Nanobody variants against a bacterial clan AA aspartic protease

The target is a bacterial clan AA aspartic protease, or possibly one domain of it: MGITYAEIELIRSDDRALFREGYIQEDQIKSIKVRALVDSGSSMLAITEAVKNQLNLRKIDERQAELADGSIVRLEIVGPVEIRFENRITTVRAMVVPNSNVVLLGAIPMQDMDVLIDPKREQLIVNPESPDIARMLLK

The starting binder is a 116-residue nanobody: QLQLVESGGGLVQAGGSLRLSCTASGSADSMGWFRQGPGKEREFVAVIFIEEDKTYYVDSVKGRFTISRDNAKNTLYLQMNSLKSEDTAVYYCAASTKENPRSLYWGKGTRVTVSS

Here is the predicted structure of the unmutated complex.
């Protein structure tokens, strides 16, 4: 499996709520388009300090994360953040990785958006069996 | 139709505190505060969505200002701590109702002046 990137939009979900109720204008909704590394081996959306600051996301929790060398660190959880990919959208919490310049799109938002890696093209695509609406397994 | 009456403005020294009040004449879905500084456009400060019990703040006041509500008195409060000269403004109460979504009712404002 090669390295896959995807263009996604990250949107400050609180600003969408404020806009919906008339407290801010649409151009005050903070958002950023980023090239994310698609990483189905991790769970969450992971963002950089720069993205956290640009969206002005607040800390809402902490989590322990196990690094590749087995060490355990404590990382901030921020949000909520909306993710948009093509016609799919999801709202998630994001883990902030200090000293990183890479946004990681993990399995949880991928499952919620019903997107997958096309192994032949190494591209993120919406589920071609349900291109207009996300499909979830409910058992 | 919804009437909003602010009070509590005044002159305060930098680093000081002040509490603004806003009494509504009827039921609101959300209530919040805006401010307009000298030569500036009116800007959002804080809001509470009443049923959801969720609050939002503009970033420049986070950690210094606290919005709260007394349901029995139908009164909104803005506790302003650690005031700075840039907080000098006329503060307006605003509210929404379920009958008029995306439209805000406005108070007449209360002036806050922060001196050095």
């Amino acid at each position: 499996m090669g390295i896959t990137y995807a263009e996604i939009e990250l949107i400050r979900s609180d600003d969408r709520a404020l806009f919906r109720e008339g407290y801010i204008q649409e151009d005050q909704i903070k958002s950023i388009k980023v090239r994310a590394l698609v990483d189905s081996g991790s769970s969450m959306l992971a963002i950089t300090e720069a993205v956290k600051n640009q969206l002005n996301l607040r800390k809402i929790d902490e989590r322990q994360a196990e690094l590749a060398d087995g060490s355990i660190v404590r990382l901030e959880i921020v949000g909520p953040v909306e993710i948009r990919f093509e016609n799919r959208i999801t709202t998630v919490r994001a883990m902030v990785v200090p000293n990183s310049n890479v946004v990681l799109l993990g399995a949880i938002p991928m499952q919620d958006m019903d997107v997958l890696i096309d192994p032949k093209r190494e591209q993120l695509i919406v589920n071609p069996e349900s291109p207009d609406i996300a499909r979830m397994l409910l058992k | 139709q919804l009437q909003l009456v602010e009070s509590g403005g005044g002159l305060v020294q930098a680093g000081g505190s002040l509490r603004l009040s806003c009494t509504a004449s009827g039921s609101a879905d959300s209530m919040g505060w805006f401010r307009q500084g000298p030569g500036k456009e009116r800007e959002f400060v804080a809001v509470i969505f009443i049923e959801e019990d969720k609050t939002y703040y503009v970033d420049s006041v986070k950690g210094r200002f606290t919005i709260s509500r007394d349901n029995a008195k139908n009164t909104l409060y803005l506790q302003m701590n650690s005031l700075k000269s840039e907080d000098t403004a006329v503060y307006y109460c605003a509210a929404s109702t379920k009958e008029n979504p995306r439209s805000l009712y406005w108070g007449k404002g209360t002036r806050v002046t922060v001196s050095s």

The site comprises a target helix bearing Asp14 and Ala17 through Glu21, the following loop from Gly22 to Ile24, and nearby Arg12, Lys30, Asn56 and Arg58. Residues are numbered sequentially along each chain, not by an antibody scheme. Every structure and outcome here is computed, and none comes from a binding measurement. Each variant is made from, and compared with, the best design so far, called the incumbent.

What does Asp29→Tyr do, given that the binder's aspartate lies near the like charge of target Glu21? The modelled interaction stays about the same, and the starting design remains the incumbent. The tyrosine rests against Glu21, while binder Phe49 loses contact with target Leu18. Any relief from charge repulsion may be offset by that lost packing.

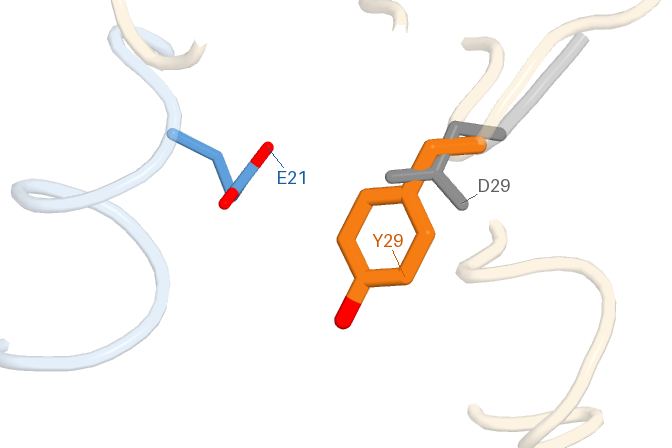
Asp29→Tyr beside target Glu21, with the old side chain in gray, the new one in orange and the target residue in blue. Throughout, dashed lines are the polar contacts of just the one model drawn; only those that persist from model to model count as bonds in the text.

How does Ala28→Thr fare, at a binder position with no consistent target contact? It makes no appreciable difference to the prediction and is not kept. Threonine finds no lasting partner either, so its extra bulk and hydroxyl probably lie outside the interface.

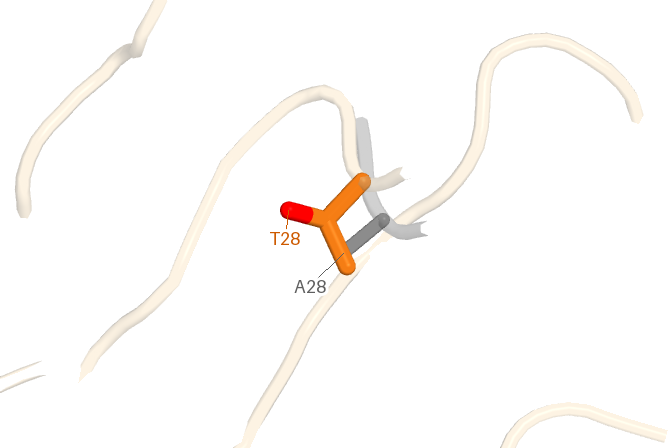
Ala28→Thr, with no target residue near enough to be drawn.

What about Val47→Tyr, where the binder's valine sits against target Tyr23? The modelled interaction gets much weaker, so valine stays. The variant cannot be placed reliably on the target, leaving its contacts unknown. A likely explanation is that a space suited to a small branched side chain cannot hold an aromatic ring without displacing Tyr23.

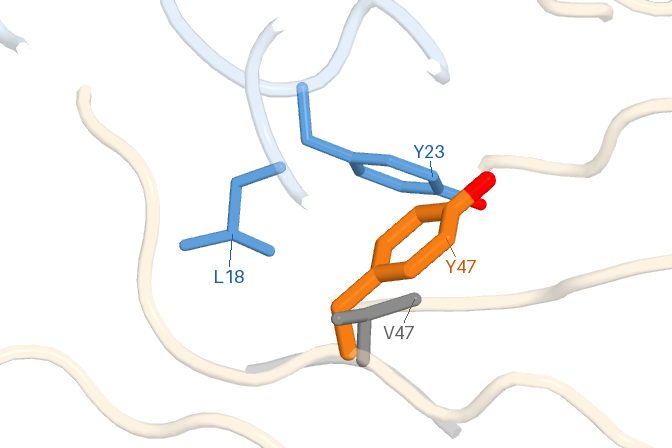
Val47→Tyr laid onto the earlier design's pose, with target Leu18 and Tyr23.

Binder Tyr56 lies against target Asp14 and Leu18, and binder Leu104 against target Tyr23; what follows from Tyr56→Arg together with Leu104→Met? The pair is expected to hurt, and neither mutation is carried forward. No dependable bound arrangement emerges. Trading a flat ring for a flexible, charged chain may spoil packing on the helix, but the methionine could also be responsible.

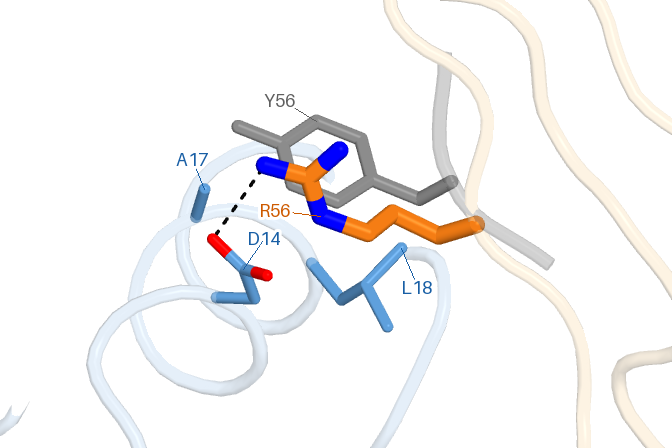
Tyr56→Arg with target Asp14, Ala17 and Leu18.

What if Phe49→Tyr, at a binder residue touching target Leu18, Glu21 and Tyr23, is combined with Tyr56→His, at the one touching Asp14 and Leu18? The result is a far weaker modelled interaction, and the starting design stands. How this variant would sit on the target is uncertain. Both mutations put more polar rings near the hydrophobic Leu18, which may be unfavorable, though their effects cannot be separated.

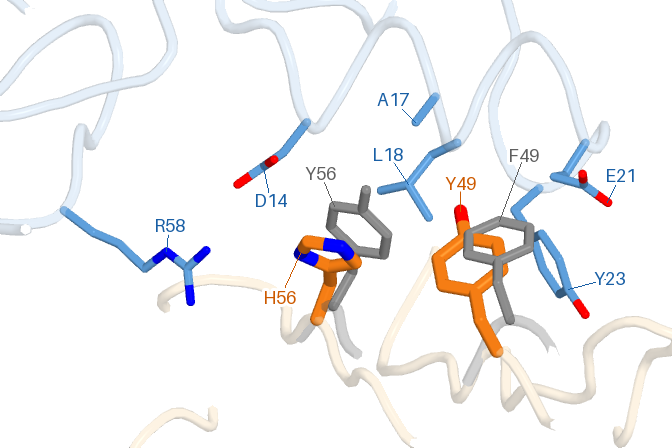
Phe49→Tyr and Tyr56→His with target Asp14, Ala17, Leu18, Glu21, Tyr23 and Arg58.

Binder Gly32 only grazes target Tyr23, so what comes of Gly32→Ile? It is expected to hurt badly, and glycine is retained. With no trustworthy bound structure, the reason has to be inferred: the absence of a side chain may be what leaves room for Tyr23. A residue can matter while making almost no contact.

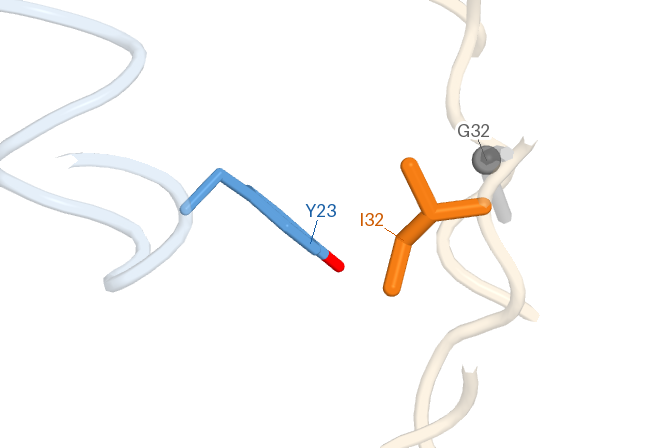
Gly32→Ile beside target Tyr23.

What happens with Asp29→Arg and Pro101→Arg, when the binder's aspartate is near target Glu21 and its proline has no regular target partner? The modelled interaction gets stronger, and this variant becomes the incumbent. Both arginines form salt bridges with Glu21. Replacing repulsion with attraction plausibly explains the gain, although neither mutation is tested alone and so neither can take the credit.

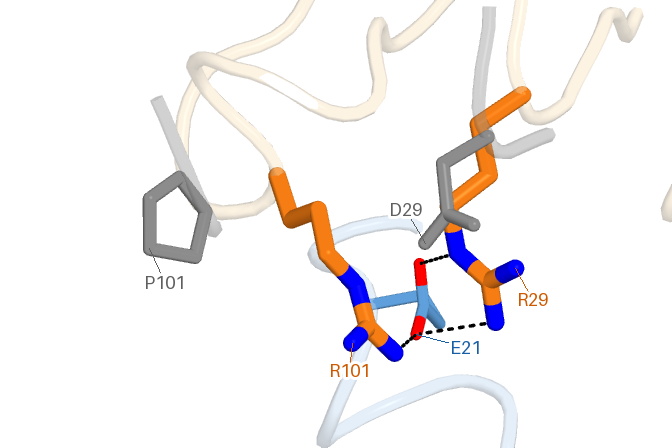
Asp29→Arg and Pro101→Arg with target Glu21.

With those arginines in place, what is the effect of Ser96→Arg, at a binder serine that just brushes target Glu21 and Tyr23? Predicted binding is essentially unchanged, so the incumbent keeps its serine. Arg96 lies along Glu21, forms a salt bridge with it and hydrogen-bonds to its backbone, but binder Arg101 loses its own salt bridge there. The arginines seem to compete for the same carboxylate.

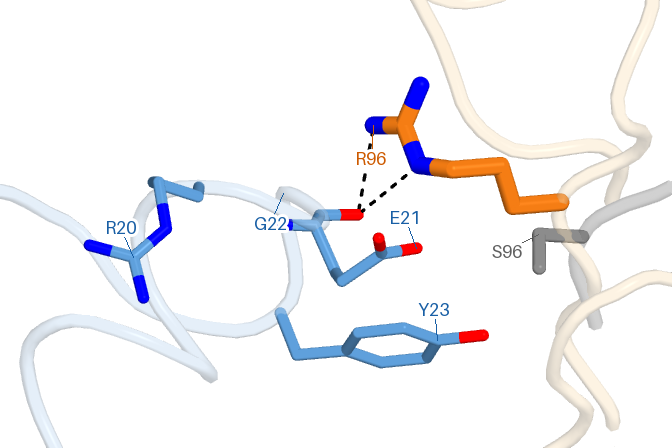
Ser96→Arg with target Arg20, Glu21, Gly22 and Tyr23.

How does the design respond to Leu104→Lys, where the binder's leucine leans on target Tyr23? This mutation is expected to help, and it joins Arg29 and Arg101 in a new incumbent. Lysine preserves the Tyr23 contact and adds a hydrogen bond to the backbone of target Glu21. Elsewhere, binder Asp59 gains a salt bridge with target Arg12. Lysine probably suits the position because its hydrocarbon stem can lie against the ring while its amino group reaches a backbone carbonyl.

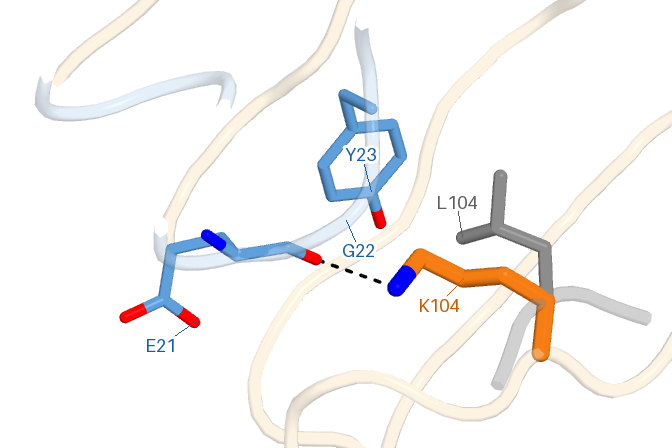
Leu104→Lys with target Glu21, Gly22 and Tyr23.

And Lys104→Ile, replacing the binder lysine that meets target Tyr23 and the Glu21 backbone? The modelled interaction becomes much weaker, and lysine stays. The variant has no reliable placement. Isoleucine cannot supply the side-chain hydrogen bond, but neither could the earlier leucine, so its branching close to the backbone may be a further problem.

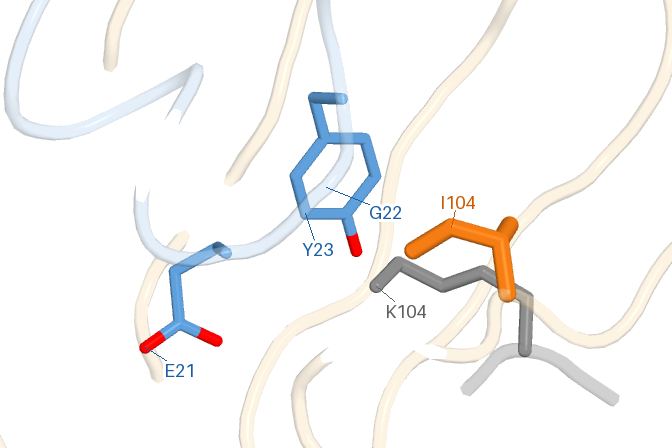
Lys104→Ile with target Glu21, Gly22 and Tyr23.

What does Val47→Phe do at the binder valine next to target Tyr23? It is expected to hurt greatly and is dropped. The bound arrangement is unresolved, as it was with tyrosine here. Since phenylalanine lacks the hydroxyl, the bulk of the ring is the likelier cause in both variants.

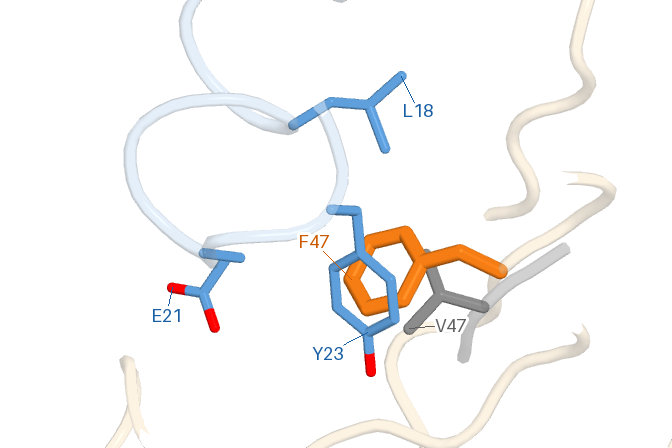
Val47→Phe with target Leu18, Glu21 and Tyr23.

In the incumbent, Phe49 touches target Glu21 and Tyr23; how does Phe49→Ile compare? It gives a stronger modelled interaction, and Ile49 is carried forward. Isoleucine keeps the Glu21 contact but gives up Tyr23. Binder Tyr56 now also meets target Ala17, while binder Glu52 comes near the like charge of Glu21. These mixed changes do not clearly explain the gain, though a smaller nonpolar side chain may let the helix settle more closely.

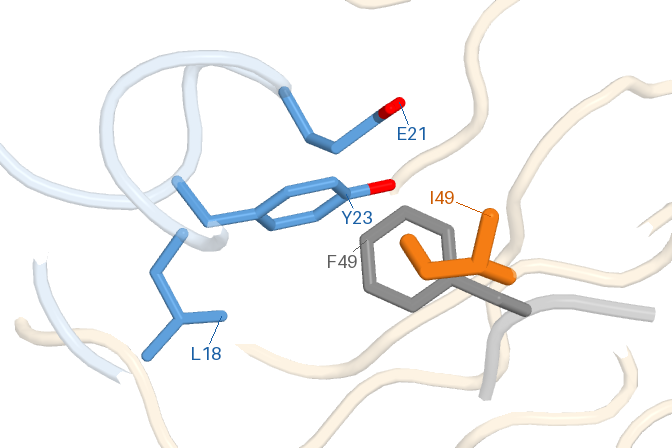
Phe49→Ile with target Leu18, Glu21 and Tyr23.

What of Ile49→His, at that same binder position against target Glu21? The modelled interaction weakens sharply, so isoleucine remains. Histidine hydrogen-bonds to Glu21, binder Lys62 gains a hydrogen bond to target Asn56, and binder Glu52 is no longer close to Glu21. However, binder Phe44 loses its packing against target Leu18, as does binder Tyr56 against target Ala17. Nonpolar contact along the helix appears to be worth more than these polar gains.

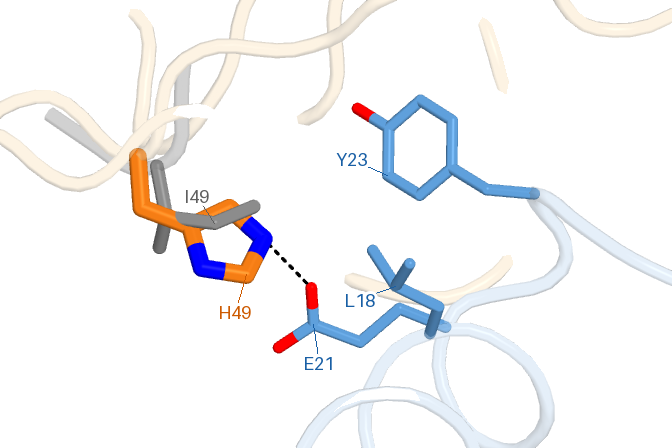
Ile49→His with target Leu18, Glu21 and Tyr23, the old binder laid onto the new pose.

Binder Ser30 touches and hydrogen-bonds to target Tyr23, while binder Arg102 hydrogen-bonds to the backbone of target Phe19 and Arg20; what do Ser30→Asp and Arg102→Lys do together? They are expected to hurt severely, and the incumbent is unchanged. Asp30 keeps the interactions with Tyr23 but brings negative charge near target Glu21. Lys102 holds the Arg20 backbone and loses Phe19. The cause could be repulsion, the loss of arginine's broad hydrogen-bonding head, or both.

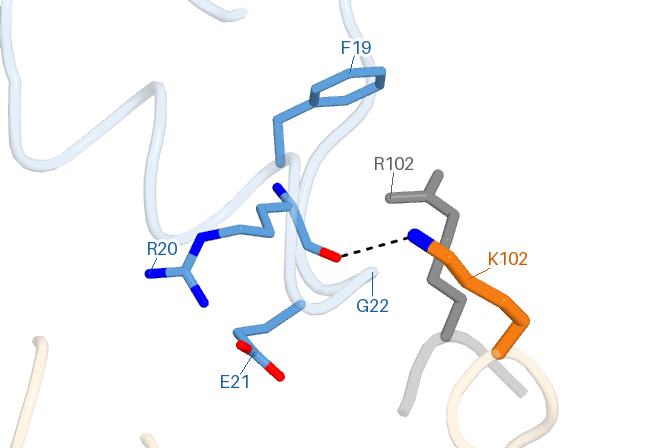
Arg102→Lys with target Phe19, Arg20, Glu21 and Gly22.

What results from Ile49→Arg with Ala94→Tyr, where the binder's isoleucine rests on target Glu21 and its alanine scarcely reaches target Tyr23? The modelled interaction gets far weaker, and neither mutation is kept. No convincing bound structure is predicted. Both enlarge side chains near Glu21 and Tyr23, so crowding is plausible, but it cannot be assigned to either one.

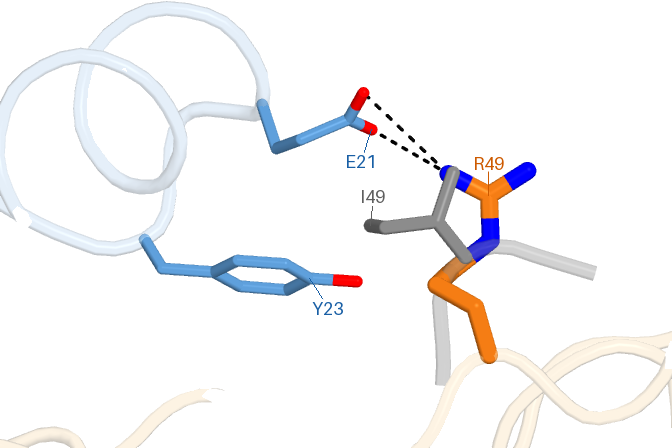
Ile49→Arg with target Glu21 and Tyr23.

Which design ranks best overall? It carries Asp29→Arg, Phe49→Ile, Pro101→Arg and Leu104→Lys. Its modelled interaction is much stronger than that of the start, and its interface is predicted with moderate confidence.

Its sequence is: QLQLVESGGGLVQAGGSLRLSCTASGSARSMGWFRQGPGKEREFVAVIIIEEDKTYYVDSVKGRFTISRDNAKNTLYLQMNSLKSEDTAVYYCAASTKENRRSKYWGKGTRVTVSS

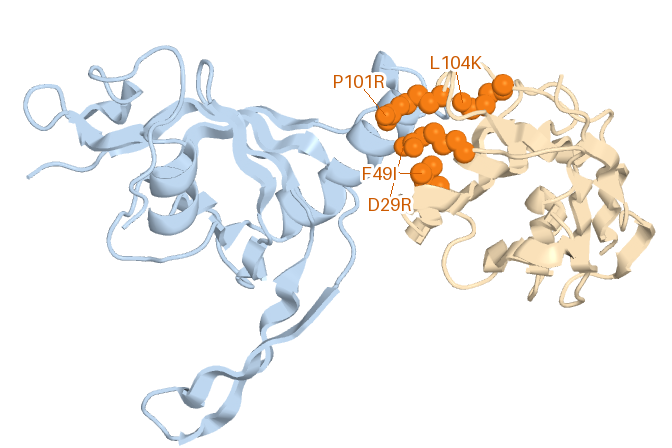
The whole final complex, with the target in pale blue, the binder in pale orange and the side chains that differ from the start as orange spheres.

What, then, does this target want from a binder? The predictions favor a close but uncrowded seat for target Tyr23, formed by binder Ser30, Phe34, Phe44, Val47 and the stem of Lys104, with glycine at binder position 32. Along the helix they favor binder Phe44 against target Leu18, binder Tyr56 across target Asp14, Ala17 and Leu18, and a compact nonpolar isoleucine at binder position 49.

Around target Glu21 they favor positive charge, supplied by binder Arg29 and Arg101 as a pair, along with long hydrogen-bond donors, Arg102 and Lys104, that reach the target backbone at the helix's end. Binder Asp59, never varied, offers complementary negative charge to target Arg12, Lys30 and Arg58.

On the binder, the predictions argue against aromatic rings at 47, isoleucine at 32 or 104, and histidine at 49. Replacing Tyr56, enlarging Ala94, making position 30 acidic and shortening Arg102 are suspect too, though each appears only alongside another mutation. A further arginine at 96 brings no expected benefit, and new polar contacts look most useful when the existing packing survives.